Reading a minibinder interface on a Pseudomonas CdiI immunity protein

The binder covers a patch of helices and loops on a CdiI immunity protein domain-containing protein from Pseudomonas, where aromatic and aliphatic side chains lie among several acidic ones. The structures and outcomes described here all come from computer models, and none has been checked by experiment.

Target sequence: MMLKDPFLNVPFDPSLKWFIGVFDVYDREQDLGEELEKYNPNEHADREELIKNYALSLDYLSYRHKYALVEALKCCLSDKDYDFQSLFEIGEGEAASWPRSEWYNLEKPRDFLADVYQFARIIWMEDLQKASLEDPSTW

Starting binder, 73 residues: MEYTREELQKMFDEAKAELAELKKIERELEDKLDSLGSGDKKKRNAVKHAMHYVNSKEQDAKDKIYSLKQKLQ

Predicted complex (target, then binder):
């Protein structure tokens, strides 16, 4: 893949972790953690706020990066066996933490990422349309 | 197959250089966040998102440095 990481001179990896990594508040509990603690990710309105204003706050990515992420997400959502719960699991000894207890047992994690997909298509519509006019194999 | 000591040393040096670059980027993002007003929530959230990604890569680099240091003993 010719597309590079936005910060490092390495290939871009369009992992779904790009969408949820912002919710990892390890070592930032007093600022990001306090800000995010007010949202219950299992509540419909709070979930929408978390997605629109945090998960999709990726405007530092190019339209090609956004396209690659949306395509990867689409593929995972089309895979009935894909384990979306694993995206929210913190391994033993992993330096990570969620801002609120509900994240540790998130309701309907597949639906969370499906909502990410739906809002990304709306919010990034112009970027995705621009990418659709190109051939990704040339990137 | 096991890496040679020379290969391990090169990987170690590269990981340390990567960590130094990530810390530089982190400082630049911190400065950008400080320059943004409290009213620009969208821009502030994007910088916070970028900082999280950079911090995650810093942790990956630190883990790699530790592992390679163990192998080079």
């Amino acid at each position: 893949m010719m597309l590079k990481d936005p910060f490092l001179n390495v290939p871009f990896d369009p992992s779904l972790k790009w969408f949820i990594g912002v919710f990892d508040v390890y070592d930032r509990e007093q600022d990001l953690g306090e800000e995010l603690e007010k949202y219950n990710p299992n509540e419909h309105a709070d979930r929408e706020e978390l997605i629109k204003n945090y998960a999709l706050s990726l405007d530092y990515l190019s339209y090609r990066h956004k396209y690659a992420l949306v395509e990867a997400l689409k593929c995972c959502l089309s895979d009935k066996d894909y384990d979306f719960q694993s995206l929210f699991e913190i391994g033993e000894g992993e330096a990570a933490s969620w801002p609120r207890s509900e994240w540790y047992n998130l309701e309907k994690p597949r639906d969370f990422l499906a909502d990410v997909y739906q809002f990304a298509r709306i919010i990034w519509m112009e970027d995705l349309q621009k990418a659709s006019l190109e051939d990704p194999s040339t990137w | 197959m096991e890496y040679t000591r020379e290969e391990l040393q090169k990987m170690f040096d590269e990981a340390k250089a990567e960590l130094a670059e990530l810390k530089k980027i982190e400082r630049e993002l911190e400065d950008k966040l400080d320059s943004l007003g409290s009213g620009d929530k969208k821009k502030r959230n994007a910088v916070k998102h970028a900082m999280h990604y950079v911090n995650s890569k810093e942790q990956d680099a630190k883990d790699k440095i530790y592992s390679l240091k163990q192998k080079l003993q």

The binder's first helix lies against the target loop carrying Phe7 and Leu8, and its second helix supplies the other contacts. Each variant makes substitutions in the current lead, the best binder so far, and is compared with it.

1. What happens when isoleucine 25, in the first helix, changes to phenylalanine? Predicted binding is reduced. Both side chains rest against the target's Phe7, but the binder's His52 loses its hydrogen bond to the backbone of target Asp24. The larger ring may shift how the binder sits. The starting design remains the lead.

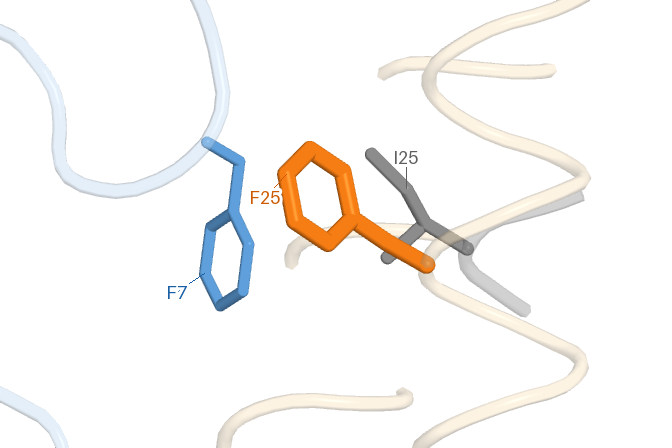
Isoleucine 25 to phenylalanine beside target Phe7, with the old side chain gray, the new one orange and the target blue. Throughout, dashed lines are the polar contacts of just the one model drawn; the text counts only contacts that most of the models share.

2. How does asparagine 55 to leucine, in the second helix, fare? Predicted binding is essentially unchanged. Asparagine only grazes the target's Arg28, whereas leucine makes fuller contact. An arginine's hydrocarbon stem can suit a nonpolar neighbor, but the extra contact brings no clear benefit, and the substitution is not kept.

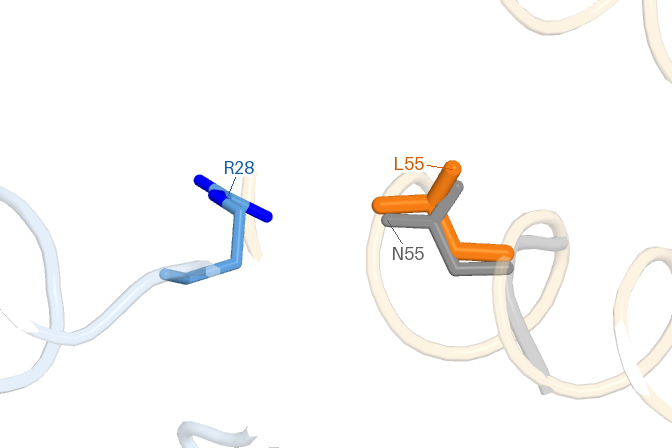
Asparagine 55 to leucine, shown with target Arg28.

3. What does isoleucine 25 to methionine do? The modelled interface deteriorates. Isoleucine sits against the target's Phe7, while the methionine variant cannot be placed reliably. Since phenylalanine also loses ground, this position probably depends on shape as well as hydrophobicity. Isoleucine stays.

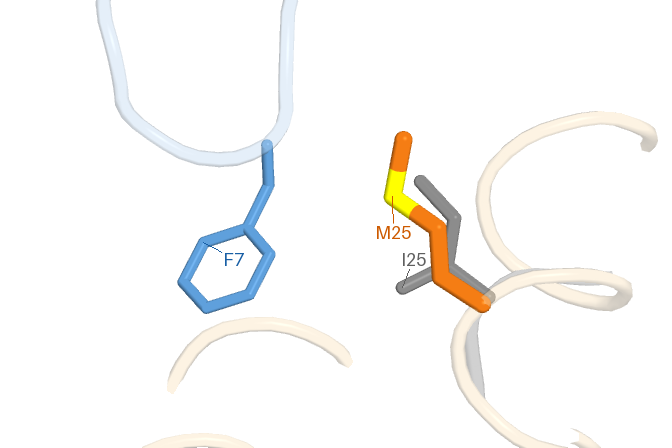
Isoleucine 25 to methionine, shown with target Phe7.

4. What follows from alanine 46 to threonine, in the second helix? The modelled interface improves. Alanine hardly reaches the target's Ser57 and Tyr60, whereas threonine settles against Asp59 and Tyr60 in that loop. Its slightly larger side chain plausibly fills spare room. This variant becomes the current lead.

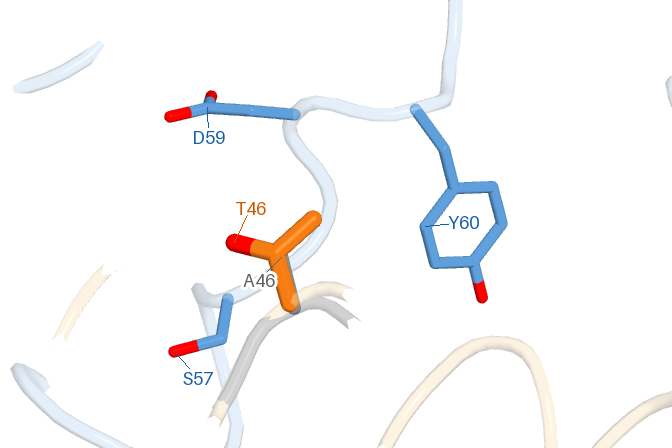
Alanine 46 to threonine, shown with target Ser57, Asp59 and Tyr60.

5. How do glutamate 18 to tyrosine and tyrosine 53 to arginine work together? Predicted binding is sharply reduced. In the lead, Glu18 touches the target's Leu8, while Tyr53 hydrogen-bonds to target Asp5 and lies against Phe7 and Trp18. The variant has no dependable binding position, so the new contacts are unknown and neither substitution can be singled out. Both are dropped.

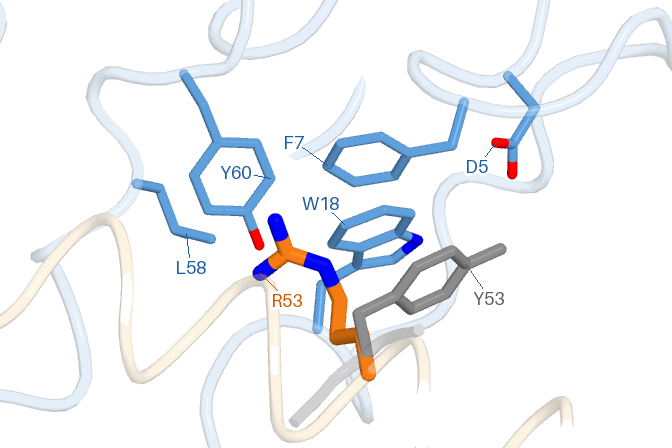
Tyrosine 53 to arginine, overlaid on the earlier design's pose, with target Asp5, Phe7, Trp18, Leu58 and Tyr60.

6. What is the effect of valine 54 to glutamate, in the second helix? The modelled interface deteriorates badly. Valine offers a small nonpolar surface to the target's Phe7; with glutamate, the model finds no convincing arrangement. A negative charge probably fits poorly against that ring, where it would be partly shielded from water. Valine is retained.

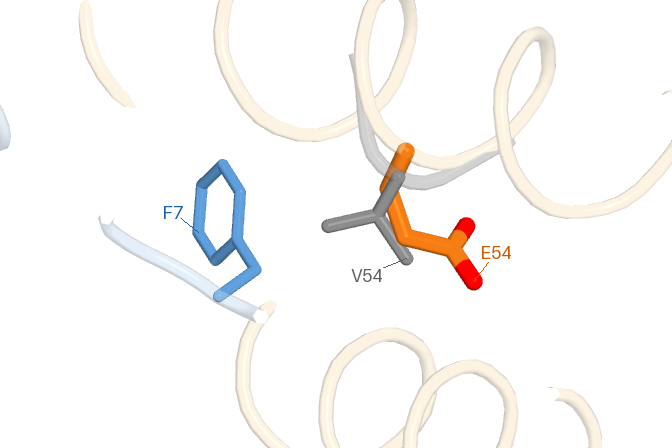
Valine 54 to glutamate, shown with target Phe7.

7. What about lysine 41 to leucine with histidine 49 to proline, both in the second helix? Predicted binding is greatly reduced, and the binder's placement becomes uncertain. In the lead, Lys41 only brushes the target. His49 hydrogen-bonds to the target's Trp18 backbone and to Tyr60, and also nestles against Val22, Ser57 and Leu58. Proline cannot donate hydrogen bonds and tends to disrupt helices, making it the likelier cause, although the pair does not prove this. The lead stands.

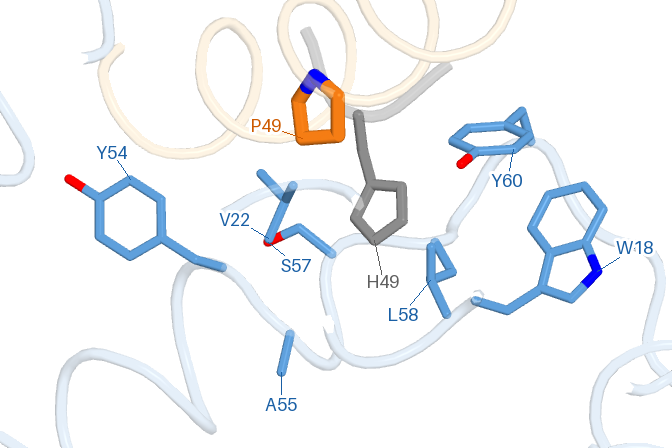
Histidine 49 to proline, shown with target Trp18, Val22, Tyr54, Ala55, Ser57, Leu58 and Tyr60.

8. What happens with histidine 49 to valine? Predicted binding is reduced. Valine still touches the target's Val22 and Ser57, but gives up both hydrogen bonds and the contacts with Leu58 and Tyr60. The binder's Thr46 also loses target Tyr60, and Ala50 loses target Phe7. A new contact between binder Lys57 and target Leu8 evidently does not compensate, so histidine stays.

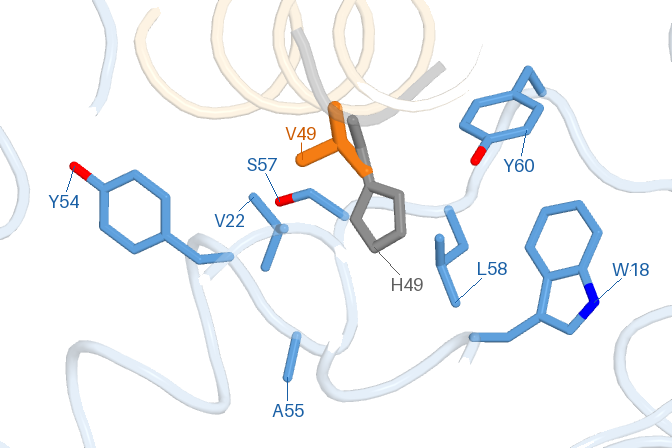
Histidine 49 to valine, shown with target Trp18, Val22, Tyr54, Ala55, Ser57, Leu58 and Tyr60.

9. And histidine 49 to alanine? The modelled interface deteriorates severely, leaving no trustworthy pose. A methyl group can neither make histidine's hydrogen bonds nor span the space between the target's Val22 and Tyr60. Alanine suits helices, so the loss probably reflects the missing ring itself. The variant is set aside.

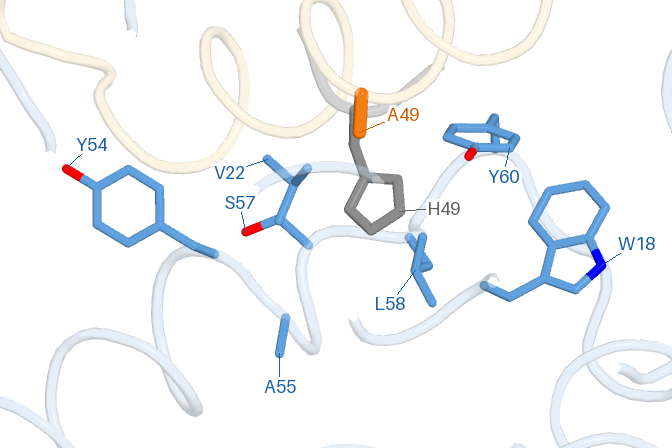
Histidine 49 to alanine, shown with target Trp18, Val22, Tyr54, Ala55, Ser57, Leu58 and Tyr60.

10. How does the design respond to histidine 52 to asparagine, in the second helix? Predicted binding is improved. Histidine hydrogen-bonds to the target backbone at Gly21 and Asp24. Asparagine keeps those bonds and adds one to the backbone of Val22, though it packs less widely. Its compact amide, both donor and acceptor, seems a better match for this exposed backbone. This is the new lead.

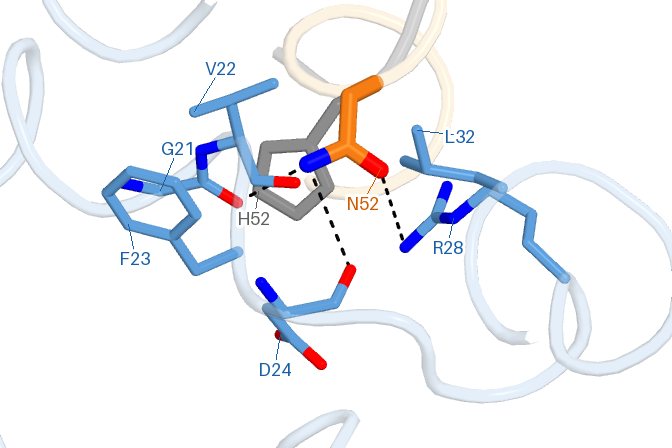
Histidine 52 to asparagine, shown with target Gly21, Val22, Phe23, Asp24, Arg28 and Leu32.

11. What does tyrosine 53 to lysine change? Predicted binding stays about level. Lysine's long stem preserves contact with the target's Phe7 and Trp18, but the hydrogen bond to Asp5 disappears. Meanwhile, the binder's Lys57 forms a salt bridge with that aspartate and touches Phe7. Losses and gains appear to cancel, and the lead keeps tyrosine.

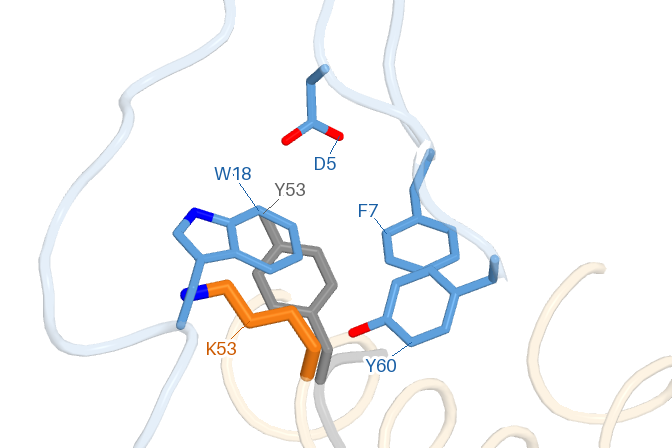
Tyrosine 53 to lysine, shown with target Asp5, Phe7, Trp18 and Tyr60.

12. What comes of isoleucine 25 to phenylalanine with histidine 49 to tryptophan? Predicted binding is heavily reduced, with no reliable placement from which to read new contacts. Phe25 was already unfavorable alone, and tryptophan may be too bulky for histidine's niche among the target's Trp18, Val22 and Tyr60. Their shares of the loss cannot be separated, and neither is kept.

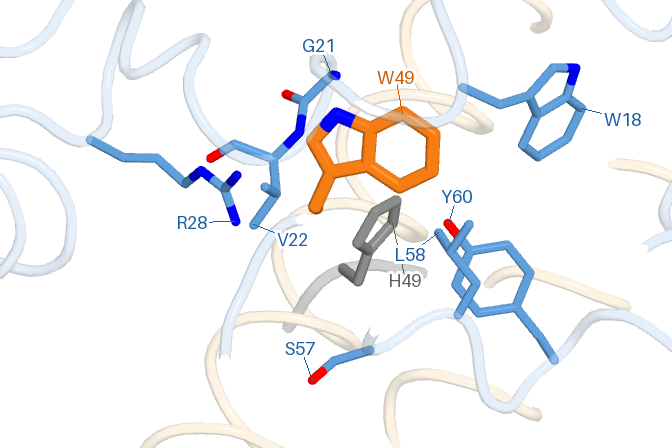
Histidine 49 to tryptophan, shown with target Trp18, Gly21, Val22, Arg28, Ser57, Leu58 and Tyr60.

13. How does glutamate 18 to glutamine, in the first helix, compare? The modelled interface is about as good as before. Glutamate rests on the target's Leu8, and glutamine touches it more lightly. The two are similar in size, and the charge seems to matter little beside this nonpolar residue. The lead is unchanged.

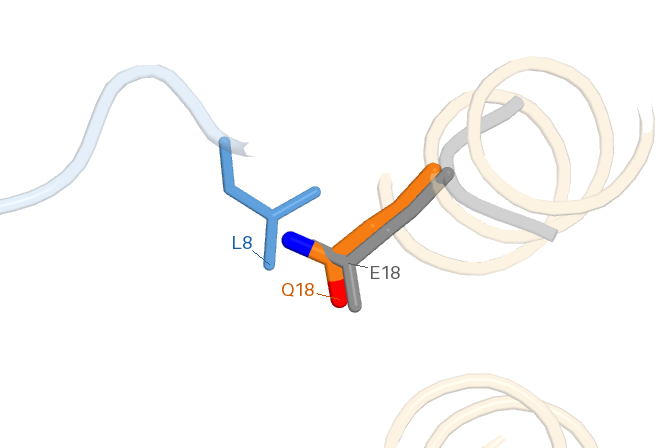
Glutamate 18 to glutamine, shown with target Leu8.

14. What results from isoleucine 25 to leucine with asparagine 45 to glutamine? The modelled interface deteriorates markedly, and the pose is uncertain. In the lead, Ile25 meets the target's Phe7, while Asn45 in the second helix hydrogen-bonds to the backbone of target Asn53 and lies against Tyr54. Leucine branches differently, and glutamine holds its amide one carbon farther out. Either could spoil a close fit, and both are discarded.

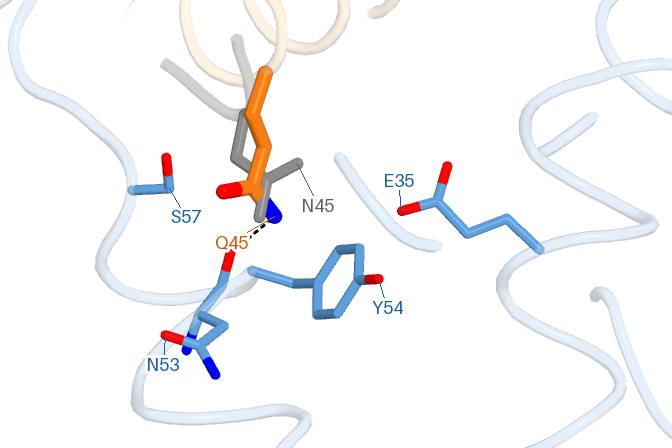
Asparagine 45 to glutamine, shown with target Glu35, Asn53, Tyr54 and Ser57.

15. What happens when tyrosine 53 to lysine is combined with asparagine 55 to leucine? Predicted binding is improved. Lys53 again lies against the target's Phe7 and Trp18 and gives up Asp5, while binder Lys57 picks up Asp5 and Phe7. Leu55 rests on target Arg28, as asparagine now does in the lead. Each substitution was neutral alone, although leucine was tried on the starting design. Small benefits may add up, but the contacts do not explain the gain. Both are carried forward.

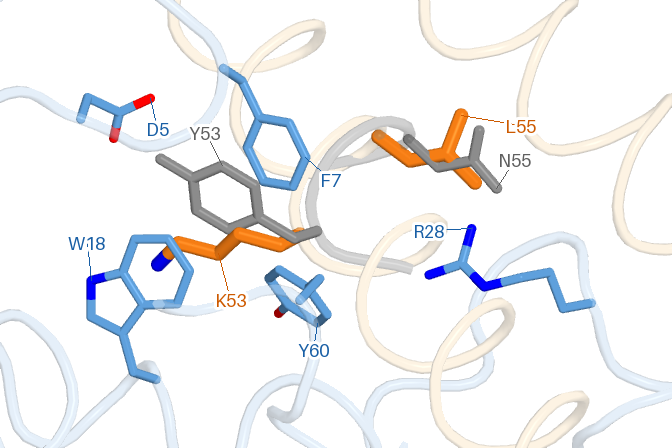
Tyrosine 53 to lysine and asparagine 55 to leucine, shown with target Asp5, Phe7, Trp18, Arg28 and Tyr60.

16. How does glutamate 18 to glutamine fare alongside lysine 48 to arginine? The modelled interface improves. Gln18 keeps the contact with the target's Leu8. In the second helix, Lys48 forms a salt bridge with target Glu35, whereas arginine's broad charged group reaches both Asp31 and Glu35. That extra bridge is a plausible cause, given glutamine's earlier neutral result, but arginine is never tested alone. The pair enters the lead.

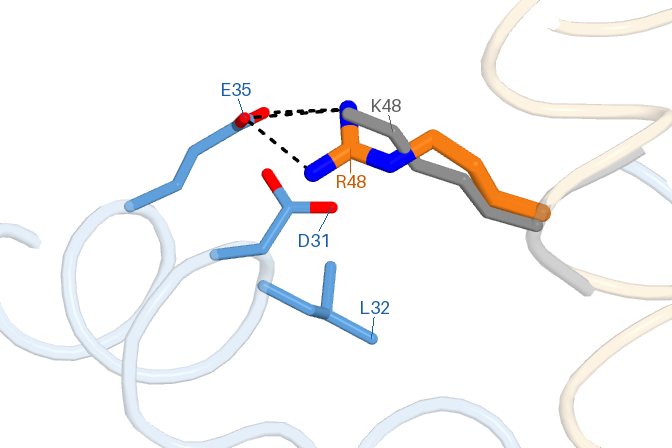
Lysine 48 to arginine, shown with target Asp31, Leu32 and Glu35.

17. What does isoleucine 25 to threonine do together with asparagine 45 to glutamine? Predicted binding is strongly reduced, and the model cannot settle on a pose. Threonine is smaller and more polar than the isoleucine facing the target's Phe7, and glutamine may overshoot the backbone of target Asn53. Both variants containing Gln45 fare badly, but both also alter the sensitive position 25, so the cause remains open. Neither substitution is adopted.

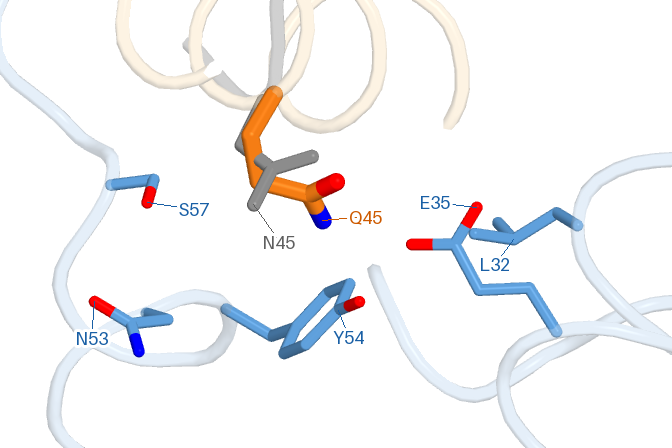
Asparagine 45 to glutamine, overlaid on the earlier design's pose, with target Leu32, Glu35, Asn53, Tyr54 and Ser57.

The best design overall is variant 16, which differs from the start by Gln18, Thr46, Arg48, Asn52, Lys53 and Leu55. Its predicted binding is much improved over the start, and its interface is modelled with confidence.

Final binder: MEYTREELQKMFDEAKAQLAELKKIERELEDKLDSLGSGDKKKRNTVRHAMNKVLSKEQDAKDKIYSLKQKLQ

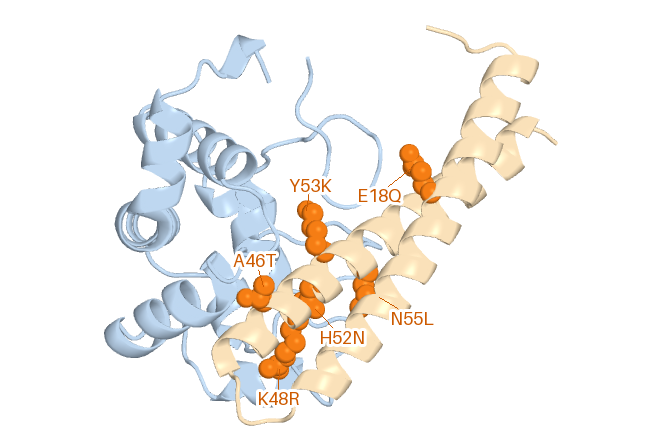
The final complex, with the target pale blue, the binder pale orange and side chains that differ from the start as orange spheres.

For this target, the predictions favor histidine at binder position 49, where one ring combines close packing with hydrogen bonds to the target's backbone and Tyr60. They favor compact nonpolar side chains against target Phe7, namely Ile25 and Val54, and threonine at 46 beside target Asp59 and Tyr60. Asparagine at 52 suits the target backbone around Val22 and Asp24. Asn45, bonded to the backbone of target Asn53, is worth keeping on less direct evidence.

The best model also pairs positive binder residues with the target's acids: Arg48 with Asp31 and Glu35, Lys57 with Asp5, and Lys41 with Glu49. Lys53 and Leu55 are favored as a pair, and position 18 accepts glutamate or glutamine. The predictions argue against replacing His49, putting phenylalanine or methionine at 25, or placing a negative charge at 54.